The target is the DUF5133 domain-containing protein from Streptomyces.

Target sequence: MTSVKLLPARSEVARHLRQYRAWERLLLAHPADRSVRMRFEDTAYTLCVLMGECKAREAADAAEQYLRPREARPSHTARAPHAATRRPQLSPSARAR

Starting minibinder: SLVEEIIEFLYEMAKEMPPTVRQVRGPAKVVLRELRRLGDKEAVREFKRMLKEYLKEVDRAERRRAAQ

Modelled complex:
């Protein structure tokens, strides 16, 4: 299960995951390039902070889980349709107290 | 608070791999952007304050390593 506490925007998570994966590929292709390694480590560190995971691989896994299509999650958006349309009302329990 | 949890996480990561000031800048920008998206201006101010103190400690540690 992910332990994301920040609840970042999905577009931000997707962007940082793409950056991490891009630099990961460049590092694999150029393993002795100090600039590539530094850039990869920067993207890894940022993804870790975004996802709340101390290890880059776990942060990437959490990001992928966070971005899964909602069809794969049973939560639907059912809670959203009504949480926003509470009727204005006088508190009925106020007269009890 | 969320800000305190984020800062504590940065300190925990620093125990495993001491960062440079440069390495902290990217994550800090991401956190600020997300806090601004949440609309919590007090959290943004608090994070900036606590981050400034954290960066002083990172800078001191970085200088000590360079002086060794």

All structures here, and all verdicts on whether a mutation strengthens, weakens or maintains binding, are computed rather than measured.

## Candidate 1: R22T

R22T makes little difference to the calculation. R22, on binder helix 2, forms a salt bridge with target D42, whereas the short, uncharged threonine finds no lasting partner. That ion pair appears dispensable, and the starting design stays.

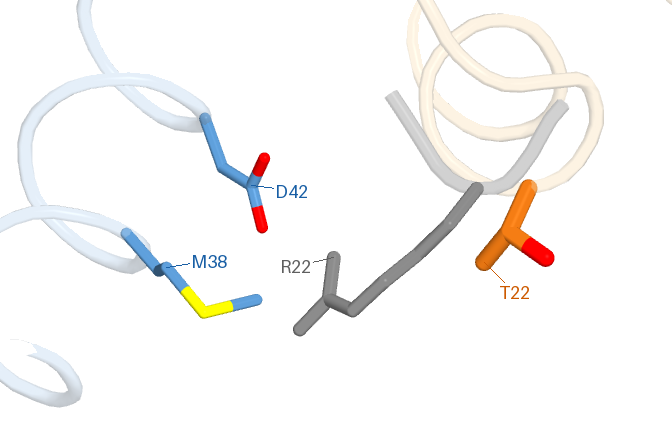
R22T beside target M38 and D42, with the old side chain gray, the new one orange and target residues blue. These views use one predicted model apiece and draw its polar contacts as dashes; the description keeps to bonds found in a majority of the models.

## Candidate 2: F9V

F9V comes out about even and is not kept. On helix 1, F9 lies against target C48, V49, G52, E53 and C54, and valine reaches only the first three. New contacts may compensate: binder E12, M17 and V31 meet target C54, E41 and V49, respectively.

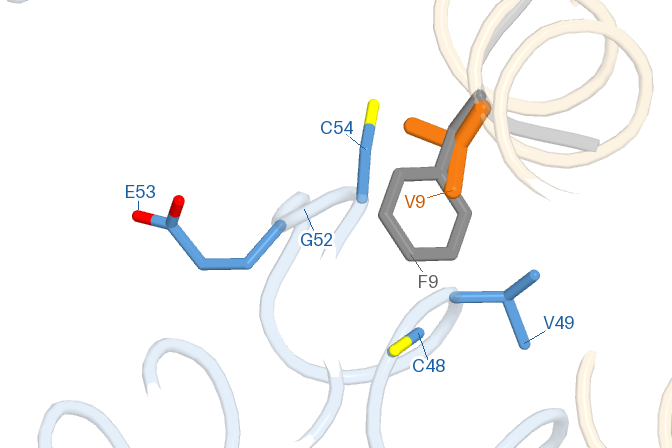
F9V with target C48, V49 and G52 to C54, the old binder overlaid on the new pose.

## Candidate 3: R37Y

The calculation is indifferent to R37Y, so arginine stays. R37 on helix 2 rests against target A9, and tyrosine gives up that contact at no apparent cost.

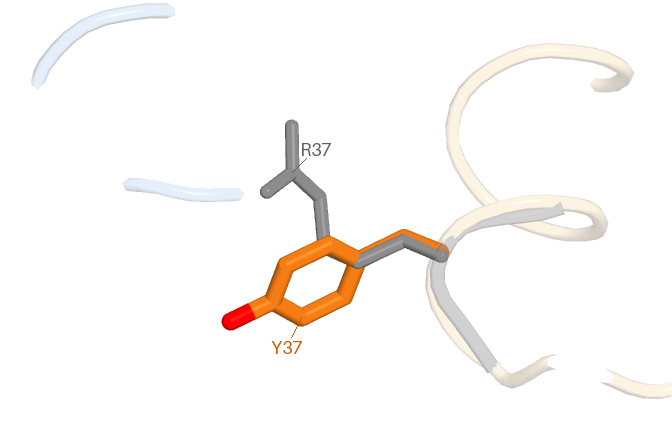
R37Y, the old binder overlaid on the new pose, with no target residue near enough to draw.

## Candidate 4: L2F, E5D, M13R

Together, L2F, E5D and M13R are strongly disfavored and are dropped. Binder L2 and E5 only graze the target near K5, while M13 sits against target Y45 and C48. The variant cannot be placed reliably. A charge on that nonpolar patch is a plausible cause, though the three mutations are not separated.

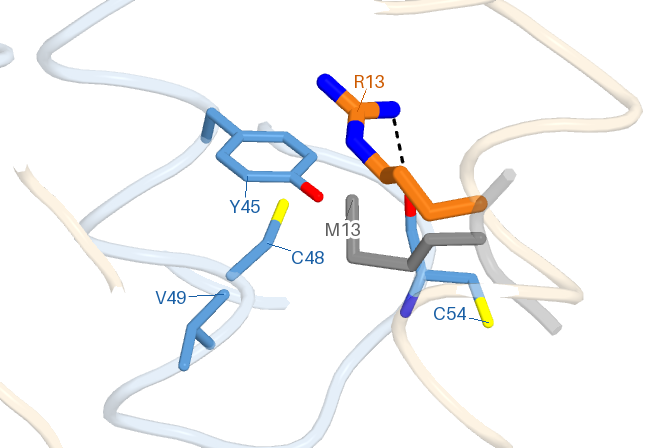
M13R among target Y45, C48, V49 and C54.

## Candidate 5: L10K

L10K is heavily disfavored by the calculation, leaving the starting design in place. L10 on helix 1 merely brushes target Y45 and V49, yet with lysine no dependable binding mode emerges. Such light contact hardly explains the loss. Perhaps the leucine supports the binder's own core, where a charge would be costly.

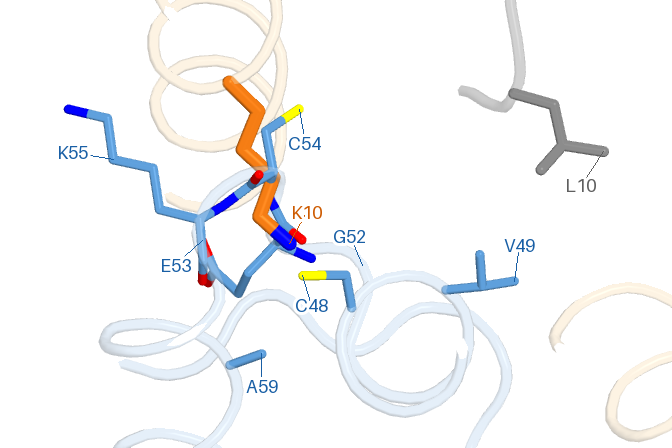
L10K overlaid on the earlier pose, near target residues including C48, V49 and C54.

## Candidate 6: V30A

V30A is strongly favored by the calculation and gives the best design so far. Both residues pack from helix 2 against target L50, so the contacts alone do not explain the gain. Alanine may let the helix settle closer, and it generally suits a helix better than beta-branched valine does.

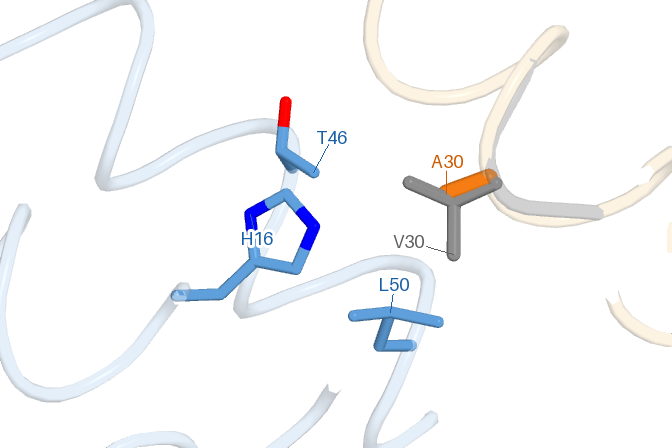
V30A with target H16, T46 and L50, the old binder overlaid on the new pose.

## Candidate 7: M13L

The calculation favors M13L, which is carried forward with V30A. Leucine keeps methionine's contacts with target Y45, C48 and C54, and binder E16 now also reaches C54. Being hydrophobic but less flexible, leucine may fill the same patch while giving up less freedom of motion.

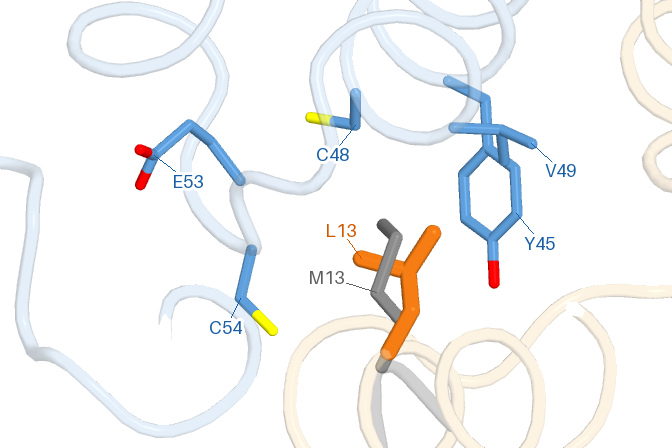
M13L with target Y45, C48, V49, E53 and C54, the old binder overlaid on the new pose.

## Candidate 8: F9T, R22L, Y54M

Combining F9T, R22L and Y54M is sharply disfavored, and none is kept. Beforehand, F9 covers the target patch around C48 and V49, R22 meets target M38 and D42, and Y54 on helix 3 skims target Y45. Afterward, no trustworthy pose remains. Since valine is tolerated at position 9 in the starting design, the polarity of the similarly sized threonine is one suspect, but either other mutation could contribute.

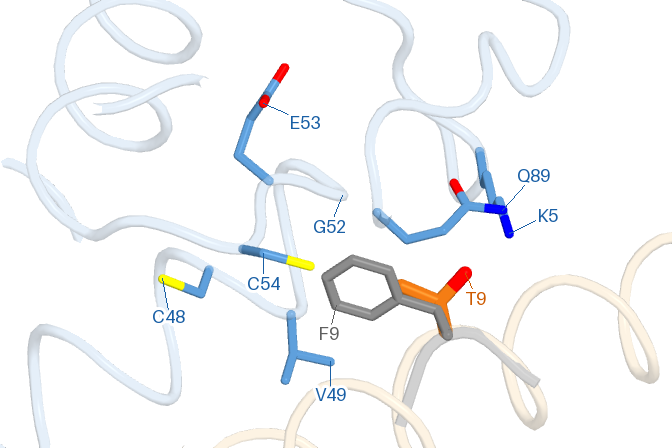
F9T overlaid on the earlier pose, near target residues including C48, V49 and G52 to C54.

## Candidate 9: F9V, L13E, P19A

F9V, L13E and P19A are strongly disfavored as a set and are discarded. Binder F9 and L13 both touch target C48 and C54, while L13 and the loop residue P19 meet target Y45. The variant has no convincing placement. L13E again puts a charge on a nonpolar surface, making it a likely but unproven culprit.

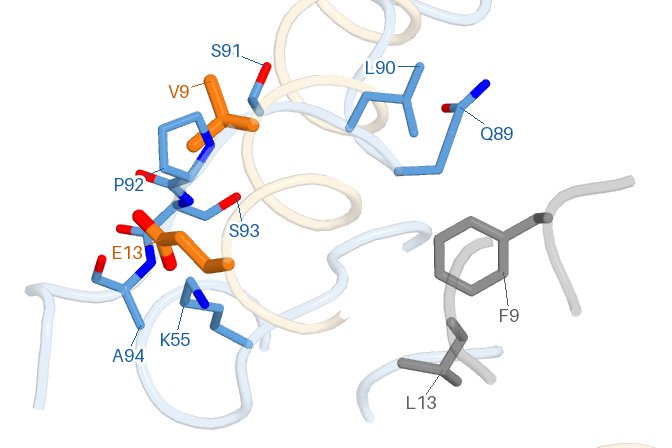
F9V and L13E overlaid on the earlier pose, with target K55 and Q89 to A94.

## Candidate 10: E5D

Alone, E5D is neutral in the calculation and is not adopted. This helix 1 residue trades a glancing contact with target K5 for one with V4. That points toward L2F or M13R as the trouble in candidate 4, although the background differs.

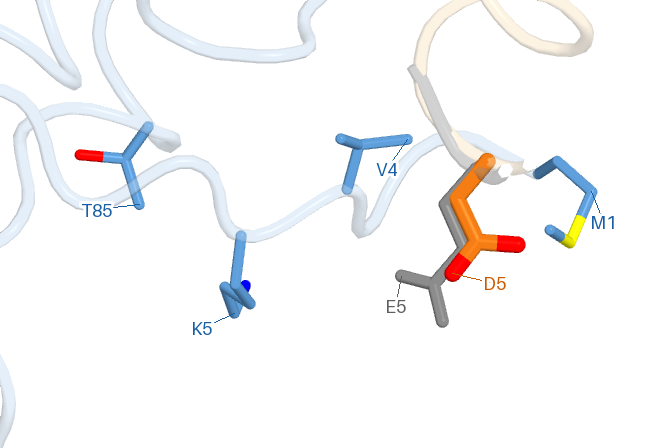
E5D near target M1, V4, K5 and T85.

## Candidate 11: R22M, P27A, E34I

R22M, P27A and E34I are jointly favored, and all three enter the best design so far. M22 lets go of target M38 and D42, while neighboring Q23 gains a hydrogen bond to D42 and packs against it and target Y45. A27 keeps proline's contacts with target Y45, T46 and V49. I34 still meets target L6 and P8, losing a hydrogen bond to the A9 backbone but also removing a negative charge beside target E12.

Less repulsion and a more regular helix 2 without proline could both help, though neither is isolated. The gain comes despite other losses: binder M17's backbone hydrogen bond to target Y45, and the packing of binder R33 and R37 against target E12 and A9.

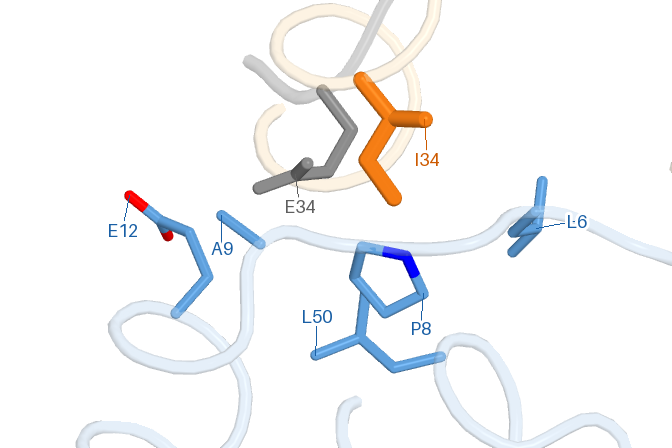
E34I with target L6, P8, A9, E12 and L50.

## Candidate 12: E12I, R33W, I34V

With E12I, R33W and I34V, predicted binding is essentially unchanged, so they are left out. Binder position 12 only grazes target C54 either way, and V34 retains the packing against target L6 and P8. W33 loses a salt bridge to target E12 but also ends a like-charge approach to target R15, effects that may cancel. Elsewhere, binder R37 regains target A9, and F9 slips off target V49.

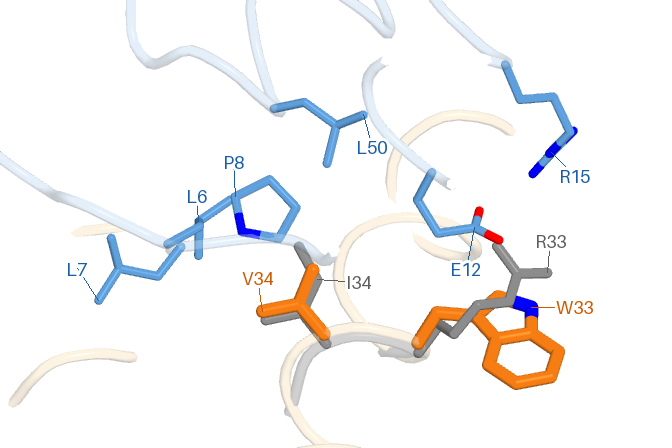
I34V and R33W with target L6, L7, P8, E12, R15 and L50.

## Candidate 13: E5I, L13G, R37A

The calculation strongly disfavors E5I, L13G and R37A together, and they are dropped. I5 gains packing against target V4, but A37 loses the salt bridge that R37 now makes with target E12. G13 keeps only a trace of leucine's contacts, and binder E16 and M17 lose target C54 and Y45, although the L10 backbone gains a hydrogen bond to Y45. Glycine probably does most of the harm by leaving a gap and loosening helix 1, but it is not tested alone.

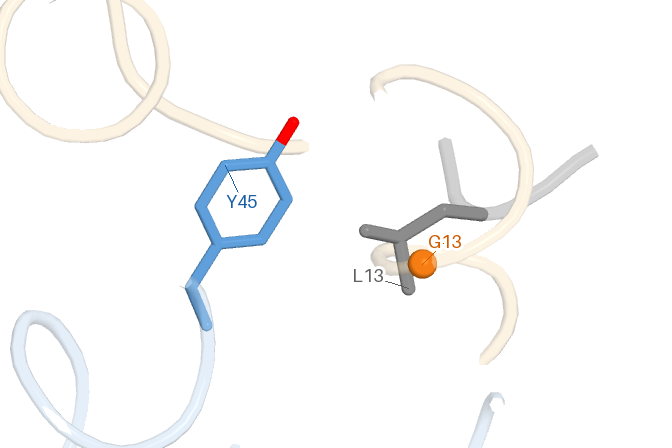
L13G beside target Y45, the old binder overlaid on the new pose.

## Candidate 14: L10F

L10F is neither favored nor disfavored, and leucine stays. L10 now packs against target V49, and phenylalanine extends to Y45 as well. Binder M17 gains target A44, while A27 loses target T46. Set beside L10K, this suggests that hydrophobic character matters more here than size.

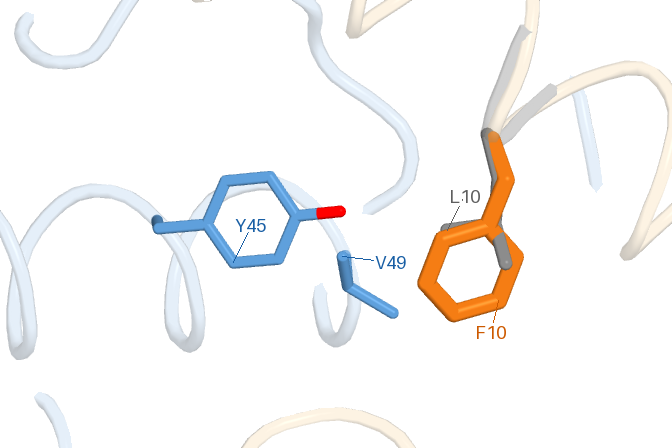
L10F against target Y45 and V49.

## Candidate 15: R33P

R33P leaves the prediction about level and is not retained. Like tryptophan, proline removes both the attraction to target E12 and the repulsion from target R15. Binder A27 also loses target T46. Proline usually strains a helix, and the contacts do not show why it is tolerated here.

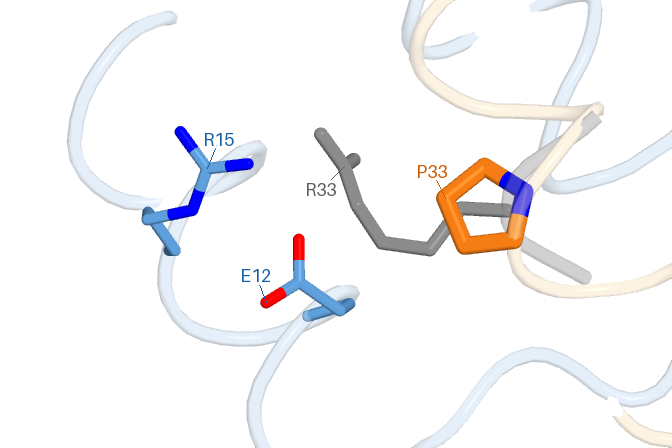
R33P near target E12 and R15.

## Candidate 16: Q23N

The calculation rates Q23N on a par with the best design so far, which keeps glutamine. The shorter amide loses packing against target D42 but preserves the hydrogen bond to it and the contact with target Y45, which seems sufficient.

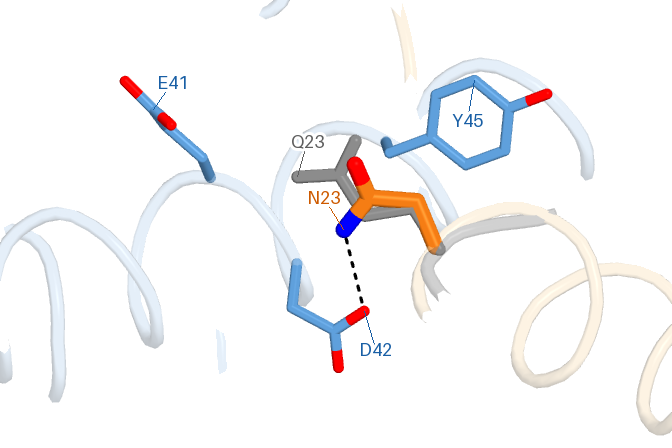
Q23N with target E41, D42 and Y45.

## Candidate 17: I6Y, P19M, R37H

I6Y, P19M and R37H are disfavored by a wide margin and set aside. Y6 on helix 1 touches target V4 as well as L6, M19 still meets target Y45, and H37 loses the salt bridge to target E12. Binder E16 also stops packing against target C54, as does Q23 against D42 and Y45. The bulkier tyrosine or a loop loosened by losing proline might shift the binder, but no single mutation can be blamed.

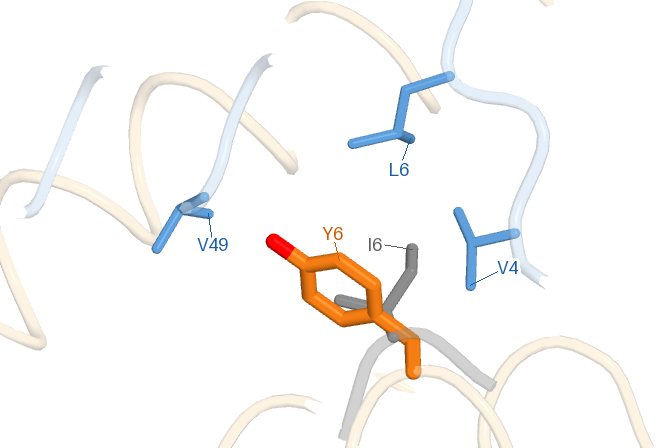
I6Y with target V4, L6 and V49.

## The overall best design

Candidate 11 is the overall best, carrying M13L, R22M, P27A, V30A and E34I. The calculation strongly favors it over the start and models its interface with confidence.

Final sequence: SLVEEIIEFLYELAKEMPPTVMQVRGAAKAVLRILRRLGDKEAVREFKRMLKEYLKEVDRAERRRAAQ

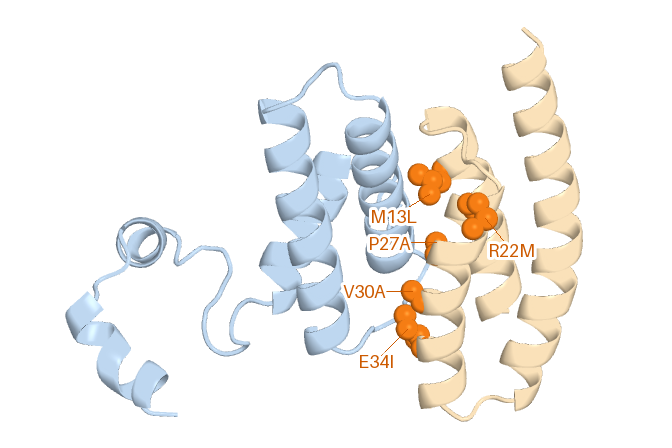
The final complex, with the target pale blue, the binder pale orange and side chains that differ from the start as orange spheres.

## What this target wants

The predictions favor a mostly hydrophobic face over target Y45, C48, V49, L50 and C54. Binder helix 1 supplies F9, L10 and L13, with leucine preferred to methionine at 13 and some latitude in size at 9 and 10. Binder M17, P19, V24 and A27 gather around target Y45. The clearest single preference is for alanine over valine at 30, against target L50.

Toward the edges, the favored design sets nonpolar I6 and I34 against target L6, with I34 also on P8, and offers an amide at 23 to target D42. Salt bridges from binder positions 22 and 33 appear optional, while the one from 37 is never tested alone. The predictions argue against lysine at 10 and, less directly because the evidence comes from combined mutations, against charge or glycine at 13, threonine at 9 and replacing P19.